Substitutions in a minibinder against Mycobacterium tuberculosis thioredoxin

Target, thioredoxin: TDSEKSATIKVTDASFATDVLSSNKPVLVDFWATWCGPCKMVAPVLEEIATERATDLTVAKLDVDTNPETARNFQVVSIPTLILFKDGQPVKRIVGAKGKAALLRELSDVVPNLN

Starting minibinder, 94 residues: LSLSEMKSIIERVFRNGDEDAAYEFLRFMYKQLGMEETAKYANKFVEDIKAMSREERYRYMKSNLEHLIIFSEDPEEKRFYKNLLSFLNDLHRQ

Modelled complex:
Amino acid sequence: TDSEKSATIKVTDASFATDVLSSNKPVLVDFWATWCGPCKMVAPVLEEIATERATDLTVAKLDVDTNPETARNFQVVSIPTLILFKDGQPVKRIVGAKGKAALLRELSDVVPNLN
Amino acid sequence: LSLSEMKSIIERVFRNGDEDAAYEFLRFMYKQLGMEETAKYANKFVEDIKAMSREERYRYMKSNLEHLIIFSEDPEEKRFYKNLLSFLNDLHRQ
Repeated sequence: TDSEKSATIKVTDASFATDVLSSNKPVLVDFWATWCGPCKMVAPVLEEIATERATDLTVAKLDVDTNPETARNFQVVSIPTLILFKDGQPVKRIVGAKGKAALLRELSDVVPNLN
Repeated sequence: LSLSEMKSIIERVFRNGDEDAAYEFLRFMYKQLGMEETAKYANKFVEDIKAMSREERYRYMKSNLEHLIIFSEDPEEKRFYKNLLSFLNDLHRQ
């Protein structure tokens, strides 16, 4: 039930070009896996950001176990890893679990209005 | 928290999904990650941990401790986390 009200979108190897690379908004992609404890601890932070900043940013989640092609293409070698895509290009990479303020600070130089 | 206190917490989570221990493990993790404000979600995760199998609790705690080991820049902290991970691995093998 809570997943049906999530502000984040699910993306896959098949949908990545359409949902991320062709998006008119910046897309923050969360590379995660079900076994990853710190990924789970970050998930509610991403939901908050997705809800609060929906006009400026799309937040997407990609499971690396079921979507290995995209993870390989962007050289994701540890999780959680967040990659911000803007105009079809990876413009910011954030590796490891971080809190909301730290994430917003990292993103503020490439996504206006996050501060 | 001392090493012995954290080992007790880890054992209680692994064996029983003990709610008080799960909460303390989560508070420890959020503090070590610099995510203390996110601890407001800890009670939800306590229920998730309680619902896990022993194998799932093992994987959950292992991945968290491995993350702390990788990203810590303090050798004493790394050694502390490695001791906890070794203890968890010993529990899993028994």

The site centres on a target helix carrying Gly37, Pro38, Lys40, Met41, Pro44, Val45 and Glu48. Nearby target loops present Trp35, Ser78 and the stretch from Gly96 to Gly99. The binder faces this surface with its second, third and fourth helices. All structures are predicted, and each binding outcome is computed from their interfaces rather than measured. Each candidate is compared with its parent, the best design so far.

1. His67Ala is predicted to impair binding severely. In the parent, His67 on the fourth helix lies against target Pro38, Gly96 and Ala97 and hydrogen-bonds to the Ala97 backbone. Alanine only grazes Pro38, and binder Leu33 also loses contact with target Ala97. The imidazole ring probably supplies both shape and a polar anchor, which a methyl group cannot replace. The starting design remains the parent.

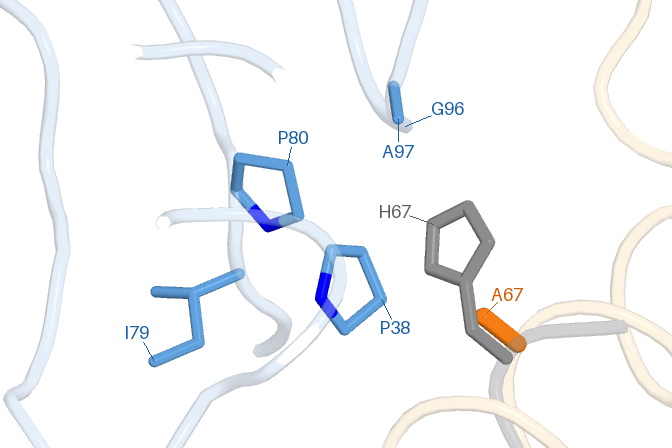
His67Ala near target Pro38, Gly96 and Ala97, with the old side chain gray, the new one orange and target residues blue. These views use one predicted model apiece and draw its polar contacts as dashes; the text follows the consensus of the predictions, so the two can differ.

2. With Leu26Phe and His67Phe, the candidate is expected to be a much weaker binder. Phe26 on the second helix meets target Met41 more fully than leucine does. Phe67 keeps histidine's neighbours but cannot hydrogen-bond to target Ala97, and binder Leu33 and Met35 lose that residue too. A ring alone seems insufficient at position 67, although Phe26 may share the blame. Neither substitution is kept.

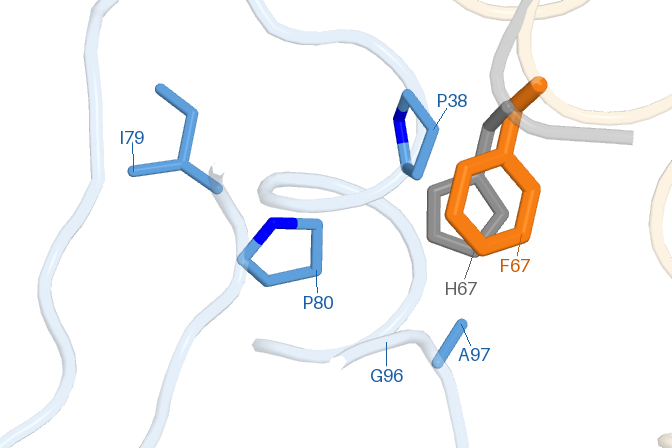
His67Phe beside target Pro38, Gly96 and Ala97.

3. Tyr41Met with Tyr60Leu leaves predicted binding about the same. On the third helix, the new methionine still touches target Pro44 but lacks tyrosine's hydrogen bond to Glu48, and the salt bridge from binder Lys40 to that glutamate also goes. Leu60 keeps target Lys40 and gives up Gly37. The links to Glu48 appear dispensable, perhaps because water competes for such polar groups. The parent stands.

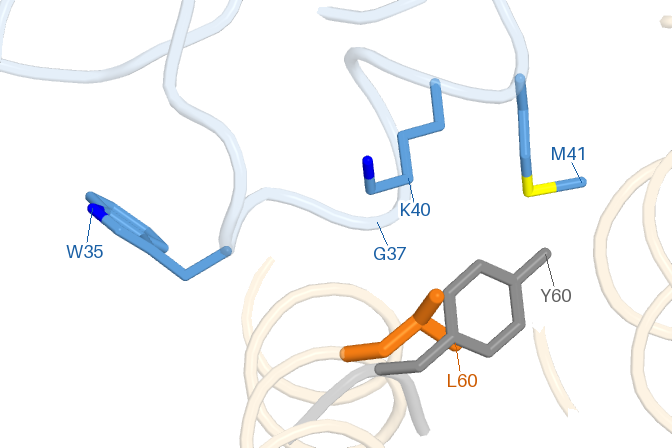
Tyr60Leu with target Gly37, Lys40 and Met41.

4. His67Met is predicted to impair binding by a wide margin. The flexible side chain reaches target Pro38, Pro80 and Ala97, yet the hydrogen bond to Ala97 disappears, as does the one from binder Ser63 to the target Trp35 backbone. Alanine, phenylalanine and methionine all lack histidine's bond, which suggests that filling this space with nonpolar atoms is not enough. His67 stays.

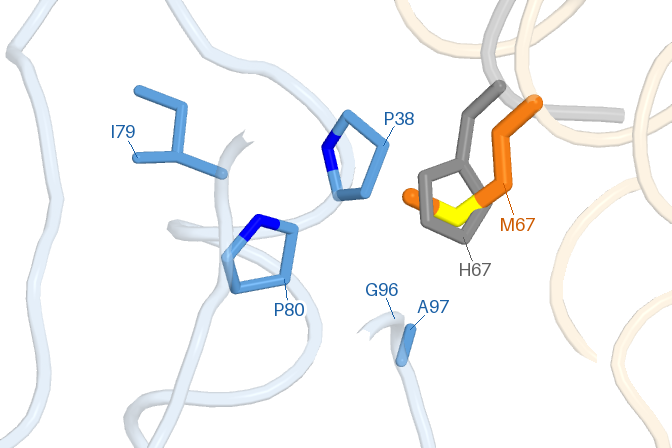
His67Met among target Pro38, Pro80 and Ala97.

5. The candidate carrying Tyr30Thr and Thr38Trp is expected to be a weaker binder. Tyr30 on the second helix rests against target Met41, which threonine scarcely reaches. On the third helix, position 38 leaves target Val45, and the tryptophan instead contacts Met41 and bonds to its backbone. This may not compensate for the missing tyrosine ring, though the two effects cannot be separated. Both substitutions are dropped.

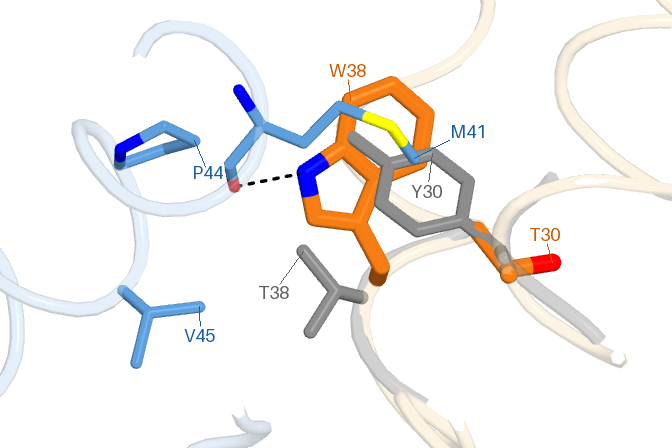
Thr38Trp and Tyr30Thr around target Met41, Pro44 and Val45.

6. Together, Leu33Met and Thr38Glu are predicted to improve binding. Met33 keeps target Met41 and exchanges Ala97 for Pro38. Glu38 retains target Val45, extends to Gly99 and accepts a hydrogen bond from the Lys100 backbone. Binder Tyr30 also gains a bond to the target Met41 backbone, while the salt bridge to target Glu48 is lost. The longer side chains plausibly fit the surface better, but neither can be credited alone. This candidate becomes the parent.

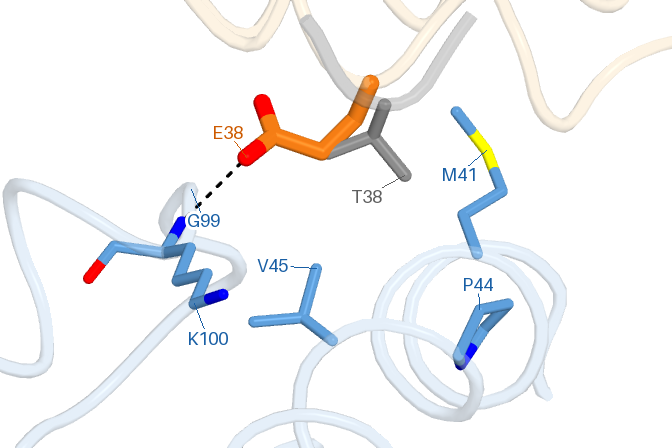
Thr38Glu near target Val45, Gly99 and Lys100.

7. Glu38Gln makes little difference to predicted binding. The neutral amide stays against target Val45 but gives up both the Gly99 contact and the bond to the Lys100 backbone. Neither those contacts nor the negative charge seems essential, so the preceding gain may owe more to Met33, or to the length that glutamate and glutamine share. Glu38 is retained.

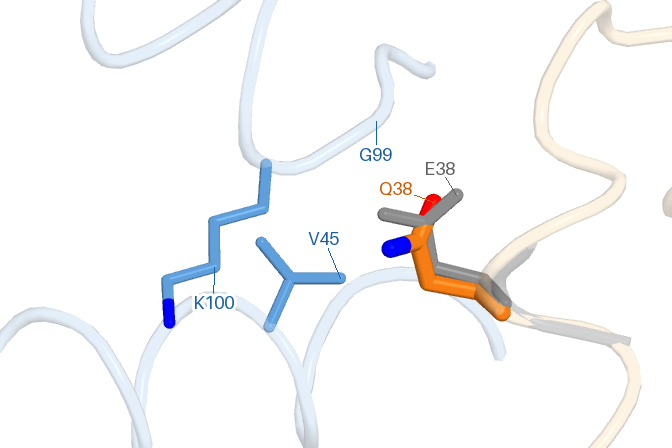
Glu38Gln alongside target Val45, Gly99 and Lys100.

8. Arg59Tyr is expected to bind about as well as the parent. Arginine on the fourth helix lies along target Trp35, whereas tyrosine only brushes it, and binder Ser63 also loses its packing there. Meanwhile binder Leu26 meets target Met41, and the salt bridge to target Glu48 returns. These shifts may cancel, or packing against Trp35 may count for little. The substitution is not carried forward.

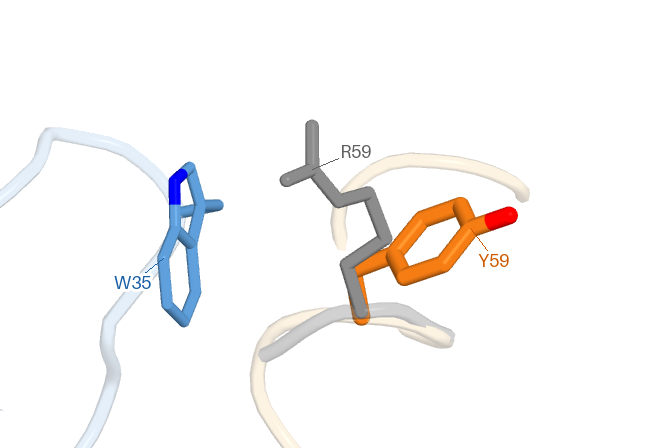
Arg59Tyr next to target Trp35.

9. Combining Glu38Asp with Ser63Asp is predicted to impair binding sharply. The small Ser63 hydroxyl bonds to the target backbone at Trp35 and Gly37; aspartate loses both bonds, and binder His67 loses its bond to target Ala97. Asp38 no longer reaches target Gly99 or Lys100. Since glutamine sheds those same contacts harmlessly, suspicion falls on Asp63, whose charge may be poorly accommodated against the backbone. The parent is unchanged.

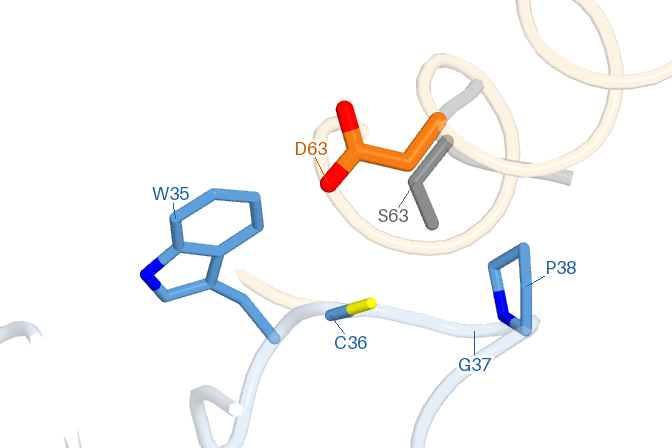
Ser63Asp beside target Trp35, Cys36, Gly37 and Pro38.

10. With Ile70Arg, the design is expected to be a slightly stronger binder. Isoleucine on the fourth helix has no consistent partner on the target, while arginine reaches Ser78 in a target loop and hydrogen-bonds to it. A long side chain with a polar tip probably suits this edge of the site, adding a contact without disturbing others. Arg70 joins the parent.

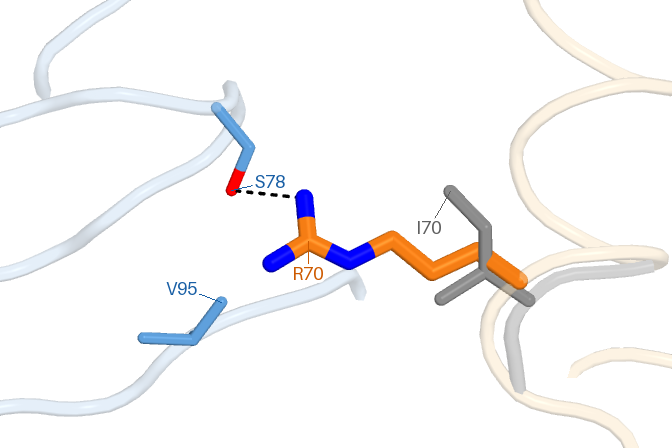
Ile70Arg with target Ser78 and Val95.

11. Phe45Leu and Tyr60Phe are jointly predicted to improve binding. Leu45 keeps target Met41 but gives up Lys40 and Pro44, and Phe60 covers target Gly37 and Lys40 just as tyrosine does. Binder Leu26 now meets target Met41, binder Lys40 and Tyr41 regain contacts with target Glu48, and some packing elsewhere is lost. The helices may settle more comfortably, but the contacts offer no clear explanation. Both substitutions pass into the parent.

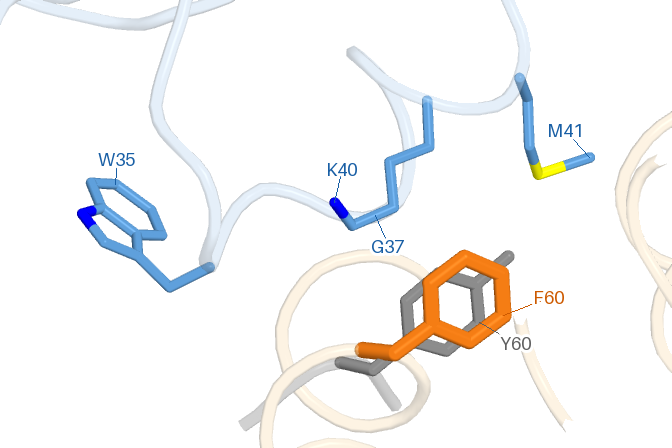
Tyr60Phe near target Gly37, Lys40 and Met41.

12. Met35Glu has no appreciable effect on predicted binding. From a binder loop, methionine lies across target Ala97, Lys98 and Gly99. Glutamate keeps Gly99 and bonds to the target Lys100 backbone, while binder Met33 shifts from target Pro38 to Ala97 and Lys98 and forms a backbone-to-backbone bond with Gly99. This rearrangement may offset the lost packing, including that of binder Glu38. The parent keeps Met35.

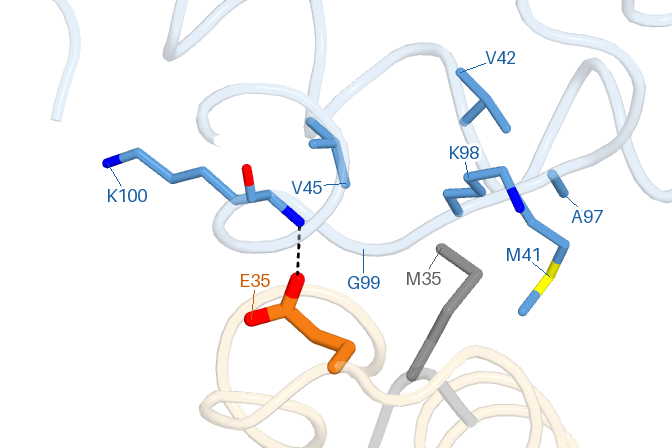
Met35Glu along target Ala97, Lys98, Gly99 and Lys100.

13. For Phe60Trp with Arg70Asn, expected binding is roughly level with the parent. Tryptophan stays on target Gly37 but leaves Lys40, and asparagine appears too short to hold target Ser78. Binder Ser63 gains packing against target Trp35. The result fits a modest role for Arg70 and some freedom of size at position 60, although opposing effects could be hidden. Neither substitution is adopted.

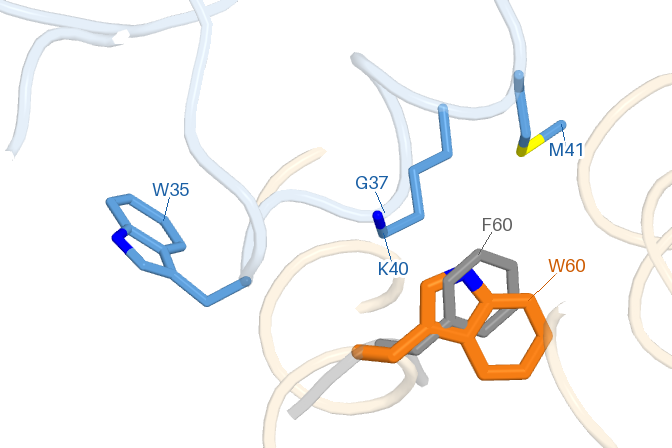
Phe60Trp with target Trp35, Gly37 and Lys40.

14. Met35Asp plus Phe71Tyr yields what is expected to be a weaker binder. Tyr71 preserves the contact with target Gly96, but Asp35 only skims target Val45, Gly99 and Lys100. Binder Glu37 also ends up near the like-charged target Glu48. Aspartate may be too short to replace methionine's packing with the backbone bond that glutamate makes, though a cost from Tyr71 is not excluded. The pair is set aside.

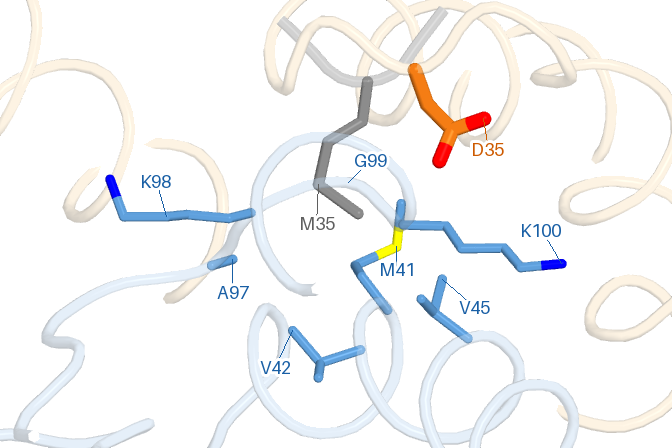
Met35Asp near target Val45, Gly99 and Lys100.

15. Met52Asp and Arg59Ile leave predicted binding essentially unchanged. Met52, in a binder loop, touches target Lys40, whereas aspartate finds no lasting partner despite its complementary charge. Ile59 takes over arginine's contact with target Trp35. Together with the tyrosine result, this suggests that position 59 does not need a positive charge. The parent stays as it is.

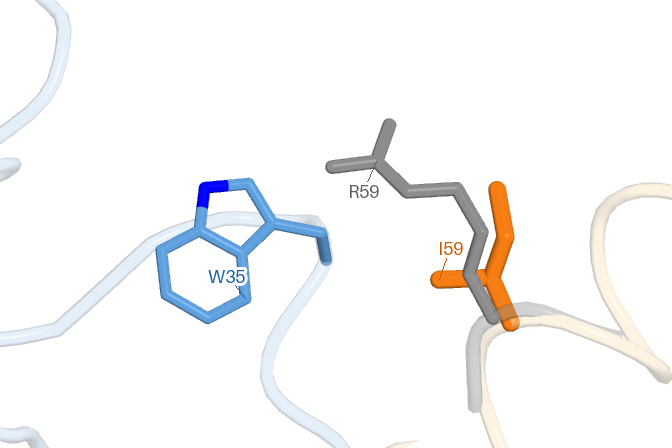
Arg59Ile beside target Trp35.

16. Tyr30Leu is predicted to impair binding. Leucine still touches target Met41 but has no hydroxyl to bond to its backbone, and binder Leu26 and Leu45 both lose contact with that methionine. Tyrosine probably provides a polar anchor while organising the surrounding nonpolar side chains, a reading consistent with the earlier threonine candidate. Tyr30 is kept.

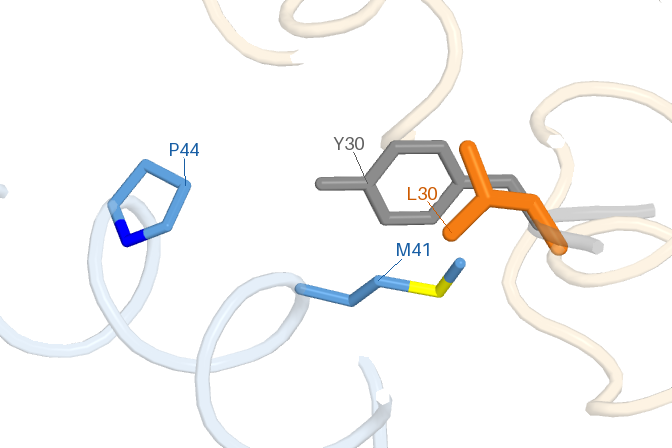
Tyr30Leu with target Met41 and Pro44.

The best design is candidate 11, which carries Leu33Met, Thr38Glu, Phe45Leu, Tyr60Phe and Ile70Arg. It is expected to be a much stronger binder than the start, and its interface is modelled with confidence.

Final sequence: LSLSEMKSIIERVFRNGDEDAAYEFLRFMYKQMGMEEEAKYANKLVEDIKAMSREERYRFMKSNLEHLIRFSEDPEEKRFYKNLLSFLNDLHRQ

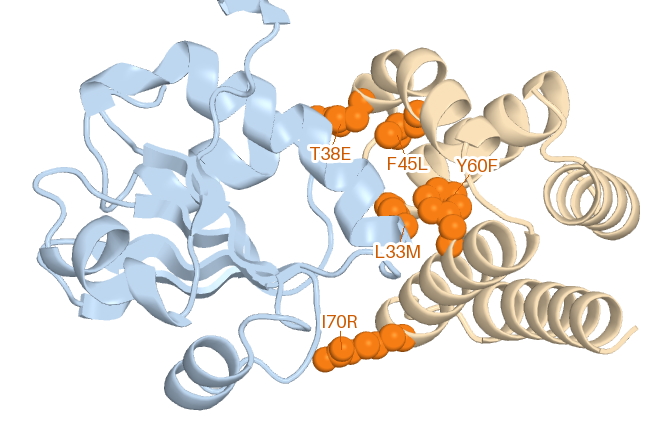
The final complex, with the target pale blue, the binder pale orange and side chains that differ from the start as orange spheres.

Against this target, the predictions favor nonpolar packing around target Met41 and Pro38, combined with hydrogen bonds to exposed backbone. On the binder, the clearest preferences are histidine at 67, bonding to target Ala97, and tyrosine at 30, bonding to target Met41. A small hydroxyl side chain at 63 also looks important, though that evidence comes from a paired substitution. Binder Leu26, Met29, Met33 and Leu45 complete the nonpolar surround of the target methionine.

Met33 with Glu38, and Leu45 with Phe60, are favored as pairs, and glutamine serves about equally at 38. Binder position 35 appears to need enough length to engage the target loop around Gly99, while arginine at 70 adds a slight predicted gain by reaching target Ser78. Binder positions 41, 52, 59 and 60 tolerate the alternatives tried. The predictions argue against nonpolar replacements for His67, smaller side chains in place of Tyr30 and, less certainly, aspartate at binder position 35 or 63.